Side-chain choices for a nanobody against a RelE/ParE family toxin

The surface covered by the binder was mostly helical, with a stretch of strand beside it, and mixed aromatic and aliphatic side chains with charged ones. It belonged to a RelE/ParE family toxin of a type II toxin-antitoxin system, from the Bacteroidota/Chlorobiota group. The binder was a nanobody. All structures and changes in binding described here were predicted by computation, and none was measured.

Target sequence: MATIYWSDLAKKDYWNNIDYLLEEWTVVEASNFIERVDEYLNIISKKPKTFLNTKYKNVHAVPVIPQITLFYRIIDKKNIELVRFWNNAKNPNSFHF

Starting nanobody: QVQLQESGGGLVQAGGSLRLSCAASGRSSLPFSMGWFRQAPGKEREFVAAIRWTGGSTNYADSVKGRFTISRDNAKNTVYLQMNSLKPEDTAVYYCAADYFPGGYGDYDYWGQGTQVTVSS

Modelled complex:
């Protein structure tokens, strides 16, 4: 199983998205997001190539919930870095990693 | 900027009960897991109990199963440890800890200052 590393930006995104879900949706939706992240990280750690290959620097993408997409990079067979939790309500022109 | 504050420690006779509380403040974000650890003088810190914030699943050290119960109050961002049938070997400083990021398995990011529990014979 590969080790999951959280970048500082991914940690910030994650917290900001929980705040967004609590403010604009419900505590149930925020809790669902947390559960979905945990489930997807378990899948990614076992089978890193499972989700969409963006074709950019070994970055893959998966919608964790419809509103929020996780971007992660496969560093090597044993190491995965979480890069972004992108909120689809944000301006796509500000997306960077 | 999460701060964890334990309360409820004290001196109790063997066979007695205490309830520890740990309140999270600073940020209202939902943790992934919160738990309790303890450290007796001259010993390494050891795991006691943890609860997942979503789904509410719990995990206990073998030494406390059936005697201790962890629970939470999401509205107050507070976790509790109900300690029953206390034994002198439960004497320790009890620490609250919080893990905010899934997938890290046992990496607790935030820790309280600790509360003393003393169980007399």
């Amino acid at each position: 199983m590969a080790t999951i590393y959280w970048s500082d930006l991914a940690k910030k995104d994650y917290w900001n998205n929980i705040d967004y879900l609590l403010e604009e949706w419900t505590v149930v939706e925020a809790s669902n997001f947390i559960e979905r992240v945990d489930e997807y990280l378990n899948i990614i750690s076992k089978k890193p190539k499972t989700f969409l290959n963006t074709k950019y620097k070994n970055v893959h993408a998966v919608p964790v919930i419809p509103q929020i997409t996780l971007f992660y990079r496969i560093i090597d067979k044993k190491n995965i870095e979480l890069v972004r939790f992108w909120n689809n309500a944000k301006n796509p022109n500000s997306f960077h990693f | 900027q999460v701060q964890l504050q334990e309360s409820g420690g004290g001196l109790v006779q063997a066979g007695g009960s205490l309830r520890l509380s740990c309140a999270a403040s600073g940020r209202s974000s939902l943790p992934f897991s919160m738990g309790w650890f303890r450290q007796a003088p001259g010993k390494e810190r050891e795991f006691v109990a943890a609860i997942r914030w979503t789904g509410g699943s719990t995990n206990y050290a073998d030494s406390v199963k059936g005697r201790f119960t962890i629970s939470r109050d999401n509205a107050k961002n507070t976790v509790y440890l109900q300690m029953n049938s206390l034994k002198p070997e439960d004497t320790a400083v009890y620490y609250c800890a919080a893990d905010y990021f899934p997938g890290g398995y046992g990496d607790y990011d935030y820790w309280g200052q600790g509360t003393q529990v003393t169980v007399s014979s």

Residues are numbered sequentially along each chain, without an antibody numbering scheme. In the starting model, the binder's CDR3 loop lay against target Trp6 on the strand and Lys11, Tyr14, Trp15, Val37 and Asp38 in the helices. CDR1 and CDR2 together covered target Ile18, Ala30, Ser31, Ile34 and Glu35, and also reached Asp38. Each variant was made from the best design so far and compared with it. All substitutions were in the binder.

1. The first variant combined Phe32 to Thr in CDR1 with Gly103 to Arg in CDR3. Phe32 had rested against target Ile34 and Asp38, while Gly103 had only grazed Ile4, Asp38 and Leu41. The pair was computed to be strongly unfavorable. Arg103 formed a salt bridge with target Asp38 and touched Leu41 and Asn42, but Thr32 merely brushed Tyr14, and binder Pro102 lost its contact with target Val37. The new salt bridge apparently could not make up for the lost packing, although the cost could not be assigned to either substitution.

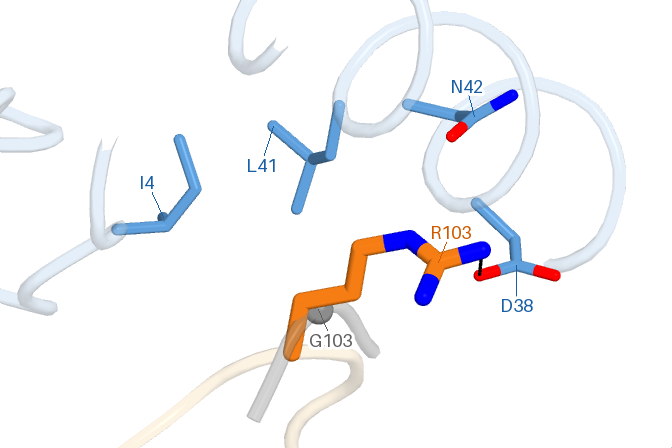
Gly103 to Arg near target Ile4, Asp38, Leu41 and Asn42, with the old residue in gray, the new side chain in orange and target residues in blue. Only one of the repeated predictions is pictured each time, with dashes for its possible hydrogen bonds; the description keeps to bonds found in a majority of the models.

2. Phe32 to Leu, made alone, replaced the ring lying against target Ile34 and Asp38 with a branched aliphatic group. This variant ranked far lower, and the complex could not be modelled reliably. Since leucine is also hydrophobic, the size or flat shape of the ring probably mattered.

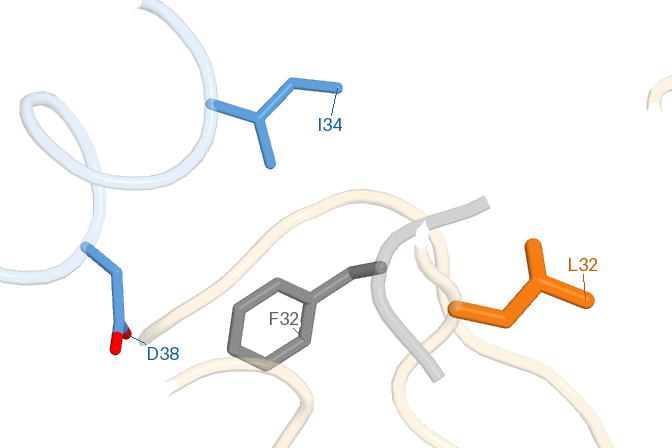
Phe32 to Leu, with target Ile34 and Asp38.

3. Ser29 to Glu put a negative charge at a CDR1 position with no consistent contact to the target. The predicted effect was strongly negative. Glu29 found no steady partner either, while binder Tyr105 gained a contact with target Ile4. These contacts did not explain the loss, though repulsion from target Asp19 was one possibility.

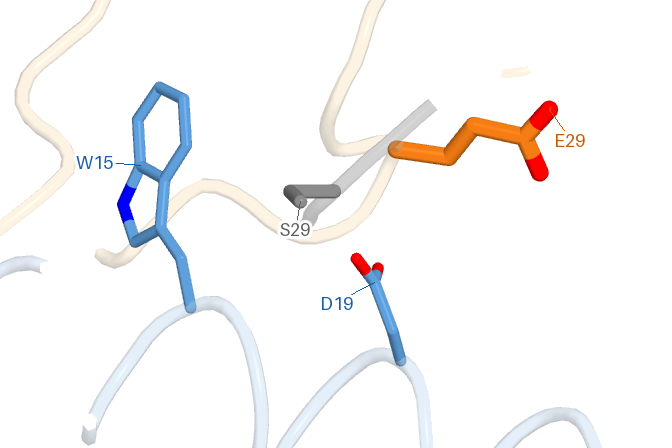
Ser29 to Glu, with target Trp15 and Asp19.

4. Pro31 to Ile in CDR1 was paired with Thr54 to Arg in CDR2. Pro31 had no regular partner on the target, whereas Thr54 sat against Ser31, Ile34 and Glu35. The variant ranked lower. Arg54 made a hydrogen bond to target Ser31 and a salt bridge with Glu35, and Ile31 stayed unengaged. Both position 54 and Phe32 of the binder lost touch with target Ile34. Uncovering that hydrophobic side chain may have outweighed the polar gains, or removing the proline may have loosened the loop.

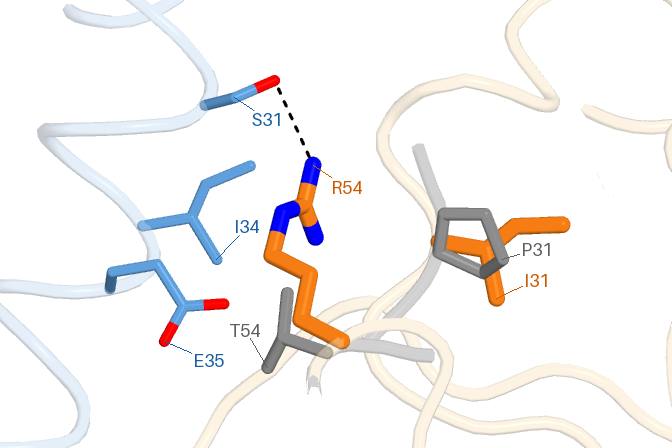
Thr54 to Arg and Pro31 to Ile, with the old binder laid onto the new pose and target Ser31, Ile34 and Glu35 drawn.

5. Tyr100 to Glu exchanged a CDR3 ring that leaned on target Trp15 for an acidic side chain. The substitution was computed to be highly unfavorable. Glu100 still reached Trp15, but a flexible, charged group was presumably a poor stand-in for an aromatic surface next to the indole ring.

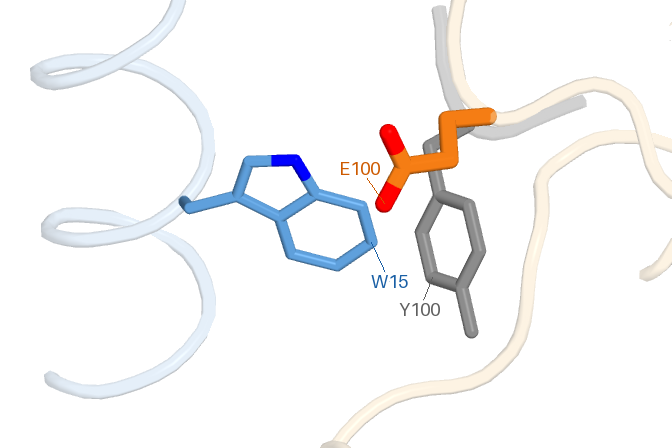
Tyr100 to Glu beside target Trp15.

6. Leu30 to Ile in CDR1 came together with Thr54 to Ile in CDR2. Leu30 had touched target Ile18, Ala30 and Ile34, and Thr54 had touched Ser31, Ile34 and Glu35. The predicted effect was positive, and this became the best design so far, with both substitutions carried forward. Ile30 kept Ile18 and Ile34 but gave up Ala30, Ile54 retained the threonine's partners, and binder Ser29 came into contact with target Trp15. Isoleucine keeps the branching of threonine while replacing its hydroxyl with hydrocarbon, which plausibly suited Ile34. Neither substitution could be credited alone.

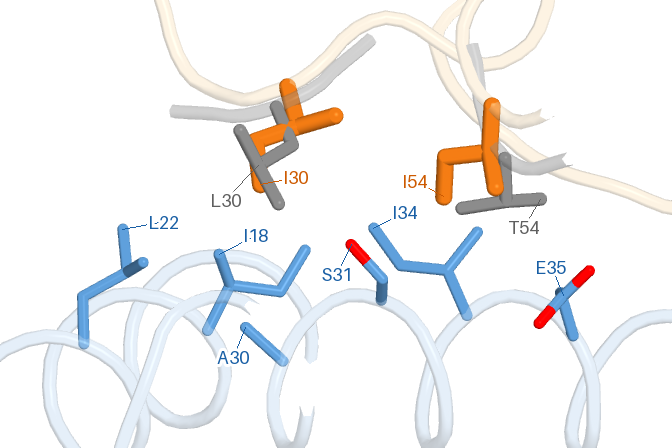
Leu30 to Ile and Thr54 to Ile, with target Ile18, Leu22, Ala30, Ser31, Ile34 and Glu35.

7. Ile54 to Ala shortened the side chain that now covered target Ser31, Ile34 and Glu35. This design ranked lower. Ala54 still met Ser31 and Glu35 but fell short of Ile34. As with arginine at this position, a poorer result accompanied loss of the Ile34 contact, suggesting that it was an important part of the residue's contribution.

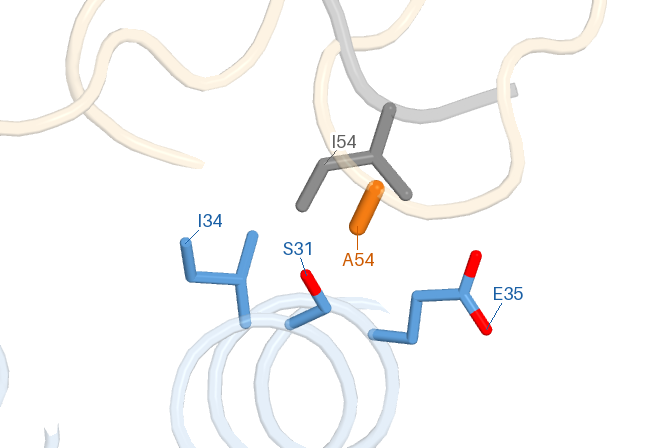
Ile54 to Ala, with target Ser31, Ile34 and Glu35.

8. Ser29 to Trp and Phe32 to Asn altered CDR1 together. In the best design so far, Ser29 touched target Trp15 and Phe32 touched Asp38. The combination was computed to be very unfavorable, and no dependable binding arrangement emerged. Loss of the Phe32 ring could have been enough, given the leucine result, but the bulky tryptophan may also have interfered.

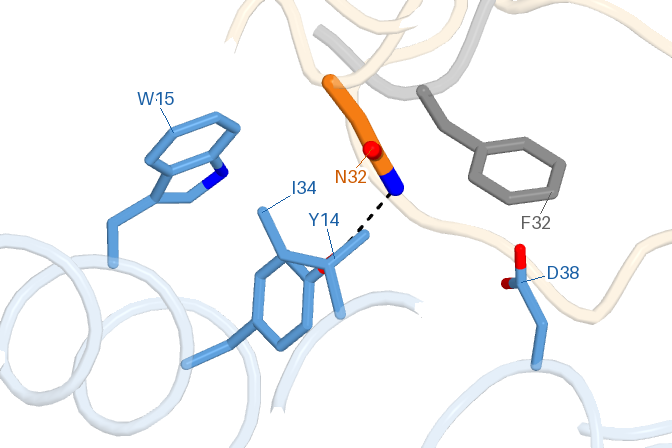
Phe32 to Asn, with target Tyr14, Trp15, Ile34 and Asp38.

9. Pro102 to Ile changed a CDR3 residue that nestled among target Trp6, Tyr14, Val37 and Asp38 and made a backbone hydrogen bond to Trp6. The variant ranked much lower, with the binder's placement left uncertain. Proline restricts the backbone as well as offering a compact nonpolar ring, so it may have held the loop in shape for that hydrogen bond in a way isoleucine could not.

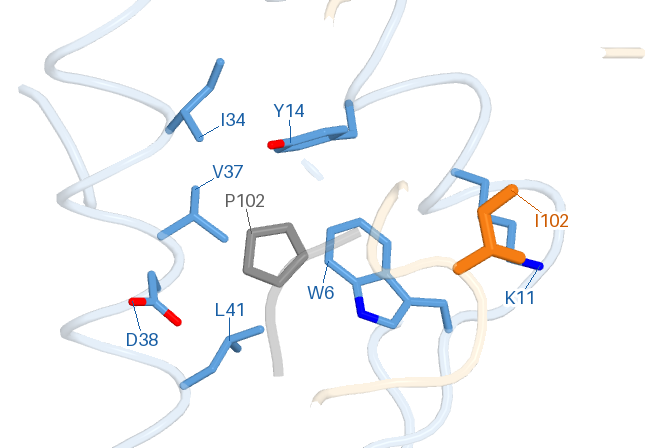
Pro102 to Ile, laid onto the earlier design's pose, among target Trp6, Tyr14, Val37, Asp38 and neighboring residues.

10. Arg27 to Tyr in CDR1 accompanied Pro102 to Thr. Arg27 had lain against target Trp15 and formed a salt bridge with Asp19, and Pro102 had occupied the site between Trp6, Tyr14, Val37 and Asp38. The predicted effect was large and negative, and the model gave no trustworthy interface. Tyrosine could not supply the positive charge, nor threonine the backbone constraint, and either loss might have been responsible.

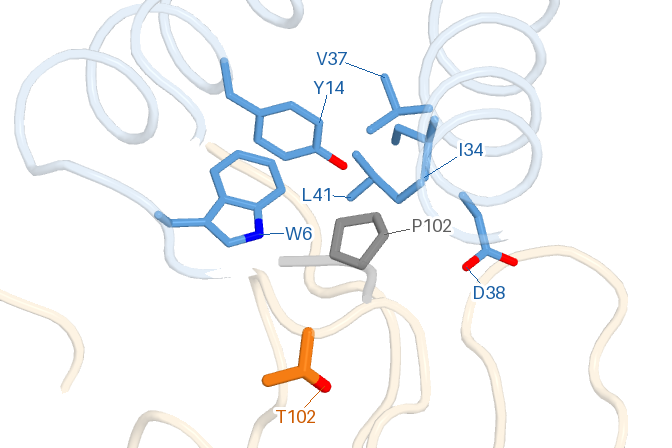
Pro102 to Thr, laid onto the earlier design's pose, with target Trp6, Tyr14, Ile34, Val37, Asp38 and Leu41.

11. Phe101 to Ile replaced the CDR3 ring surrounded by target Trp6, Lys11, Tyr14 and Trp15. This was computed to be strongly unfavorable, and the binder could not be placed with confidence. A site lined by aromatic rings and a lysine's hydrocarbon stem probably called for a broad, flat side chain.

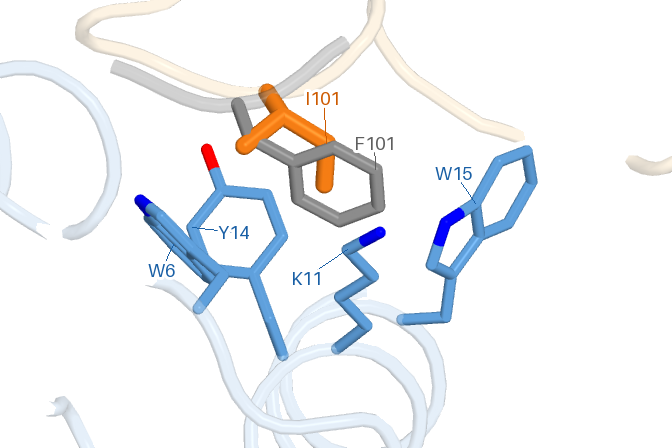
Phe101 to Ile, with target Trp6, Lys11, Tyr14 and Trp15.

12. Tyr100 to Asn put a small, neutral amide where the ring had met target Trp15. The variant ranked far lower and yielded no reliable complex. Because asparagine and glutamate both fared badly, loss of the tyrosine ring was a likelier common cause than added charge.

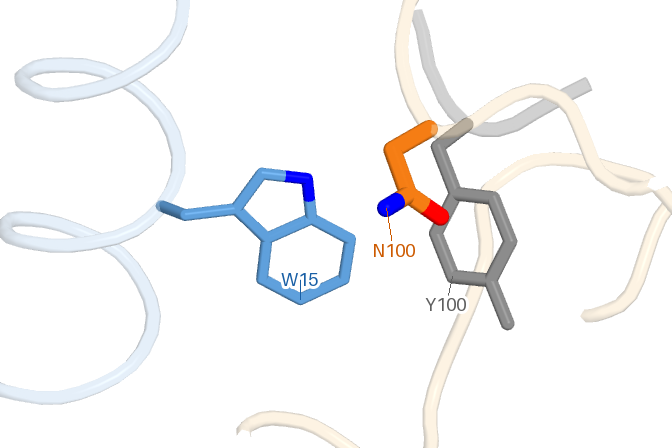
Tyr100 to Asn beside target Trp15.

13. Tyr105 to Glu changed a CDR3 residue that had no persistent contact with the target. The predicted effect was about neutral, and the substitution was not kept. Glu105 also stayed free of the target. The same exchange had been costly at position 100, probably because that tyrosine had an aromatic partner.

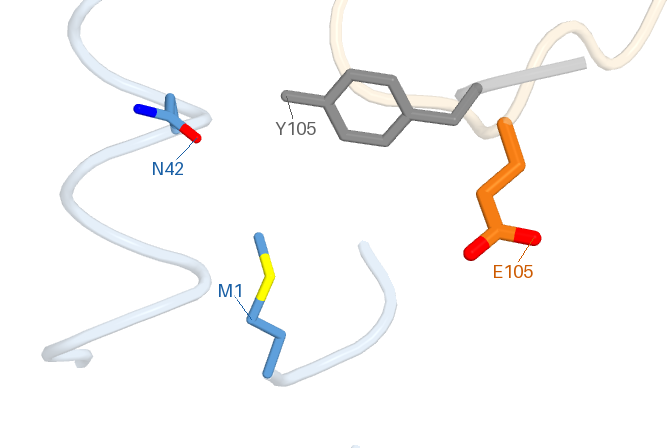
Tyr105 to Glu, with target Met1 and Asn42.

14. Phe32 to His and Phe101 to Glu were made together. Phe32 had bordered target Asp38, and Phe101 had filled the space among Trp6, Lys11, Tyr14 and Trp15. The predicted effect was strongly negative, with no well-defined docking of the binder. A carboxylate was likely a poor match for the aromatic site, even with Lys11 nearby, so the result said little about histidine at position 32.

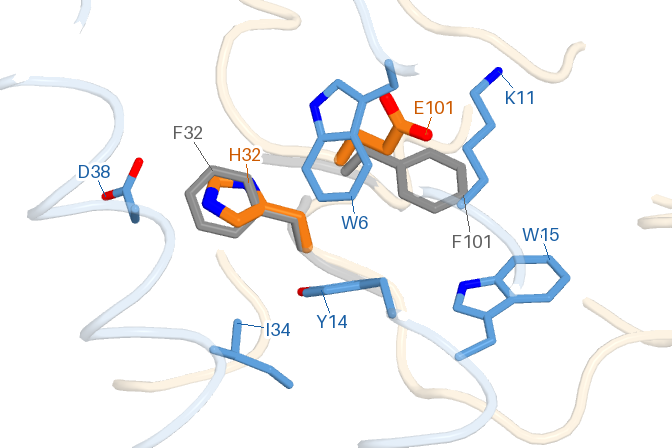
Phe101 to Glu and Phe32 to His, laid onto the earlier design's pose, with target Trp6, Lys11, Tyr14, Trp15, Ile34 and Asp38.

15. Pro31 to Leu, at a position without a steady target partner, was combined with Phe101 to Ile at the site formed by target Trp6, Lys11, Tyr14 and Trp15. The pair ranked much lower, and the modelled interface was unreliable. Phe101 to Ile had done the same alone, so Leu31 offered no evident rescue, and its own effect remained unknown.

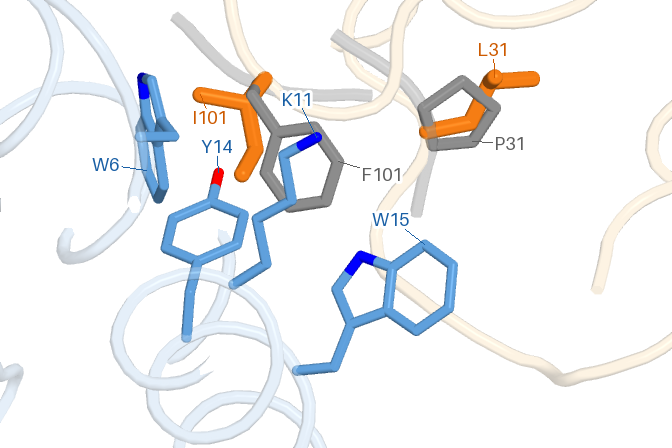
Phe101 to Ile and Pro31 to Leu, laid onto the earlier design's pose, with target Trp6, Lys11, Tyr14 and Trp15.

16. Gly104 to Arg added a long, positively charged side chain at a CDR3 position that had not consistently touched the target. It was computed to be favorable and was carried forward, joining Ile30 and Ile54 in the best design so far. Arg104 lay against target Trp6, although it also came close to the like charge of Lys11. Arginine's stem and flat guanidinium group both suit tryptophan, and this added contact seemed to outweigh any repulsion.

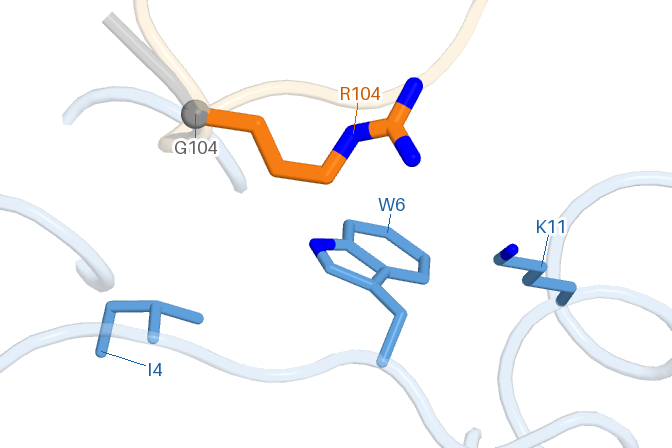
Gly104 to Arg, with target Ile4, Trp6 and Lys11.

17. Phe101 to Val placed a small hydrophobic side chain where the ring had contacted target Trp6, Lys11, Tyr14 and Trp15. The variant ranked far lower. Val101 kept Trp6 and Tyr14 but no longer reached Lys11 or Trp15. Together with the isoleucine result, this suggested that smaller aliphatic groups could not span the site.

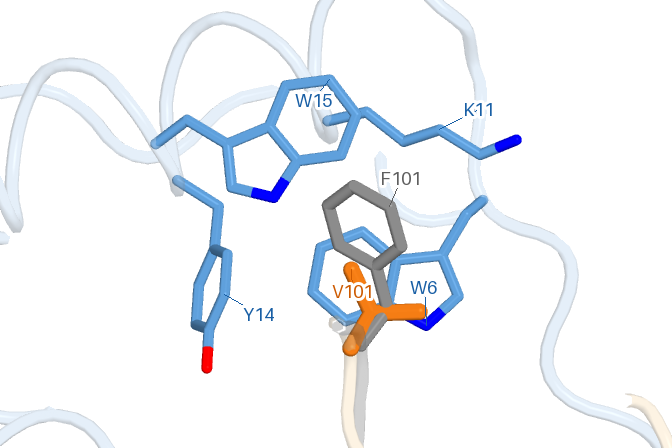
Phe101 to Val, with target Trp6, Lys11, Tyr14 and Trp15.

18. Tyr105 to Gly removed a side chain that, in the best design so far, only skimmed target Asp38. The ranking was essentially unchanged, and the tyrosine was retained. Gly105 made no lasting contact. With glutamate and glycine both tolerated, this side chain appeared to contribute little.

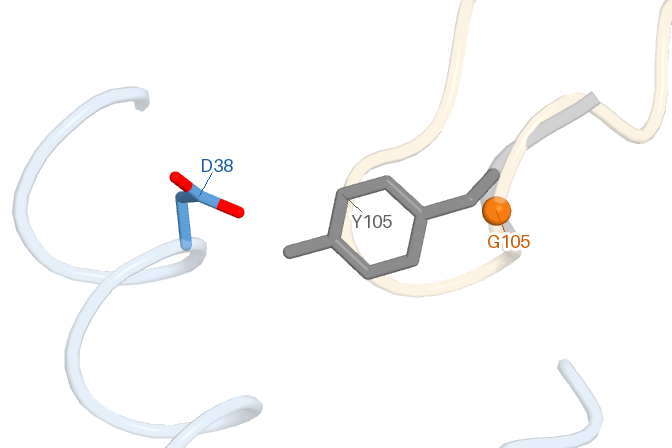
Tyr105 to Gly, with target Asp38.

The best design overall was variant 16, carrying Leu30 to Ile, Thr54 to Ile and Gly104 to Arg. It ranked far higher than the starting nanobody, and its interface was predicted with confidence.

Final nanobody: QVQLQESGGGLVQAGGSLRLSCAASGRSSIPFSMGWFRQAPGKEREFVAAIRWIGGSTNYADSVKGRFTISRDNAKNTVYLQMNSLKPEDTAVYYCAADYFPGRYGDYDYWGQGTQVTVSS

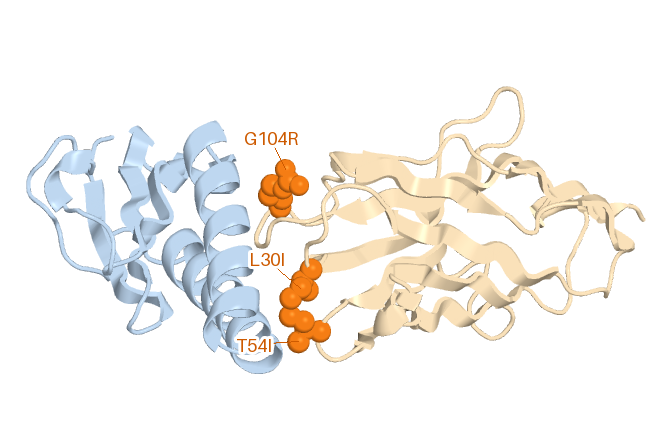
The final complex, with the target in pale blue, the binder in pale orange and the side chains that differ from the start as orange spheres.

The predictions favored a binder whose CDR3 fitted closely against the target's aromatic residues. That meant keeping Tyr100 against target Trp15, Phe101 among Trp6, Lys11, Tyr14 and Trp15, and Pro102 with its backbone hydrogen bond to Trp6. Arginine at binder position 104 added a favorable contact with Trp6, while position 105 appeared open to change.

On the neighboring helical surface, the predictions favored branched hydrophobic side chains at binder positions 30 and 54, covering target Ile18 and Ile34, and the ring of Phe32 beside target Asp38. In the final model, binder Arg27 formed a salt bridge with target Asp19 and a hydrogen bond to the Trp15 backbone, Arg52 paired with target Asp38, and Tyr110 touched target Trp15, though none of these was tested alone.

The predictions argued against replacing the rings at binder positions 32, 100 and 101 with smaller or polar groups, removing Pro102, shortening Ile54 to alanine, or placing glutamate at position 29. Variants that gained a salt bridge while giving up hydrophobic packing also ranked lower, so the favored course was to preserve that packing and add contacts at its edge.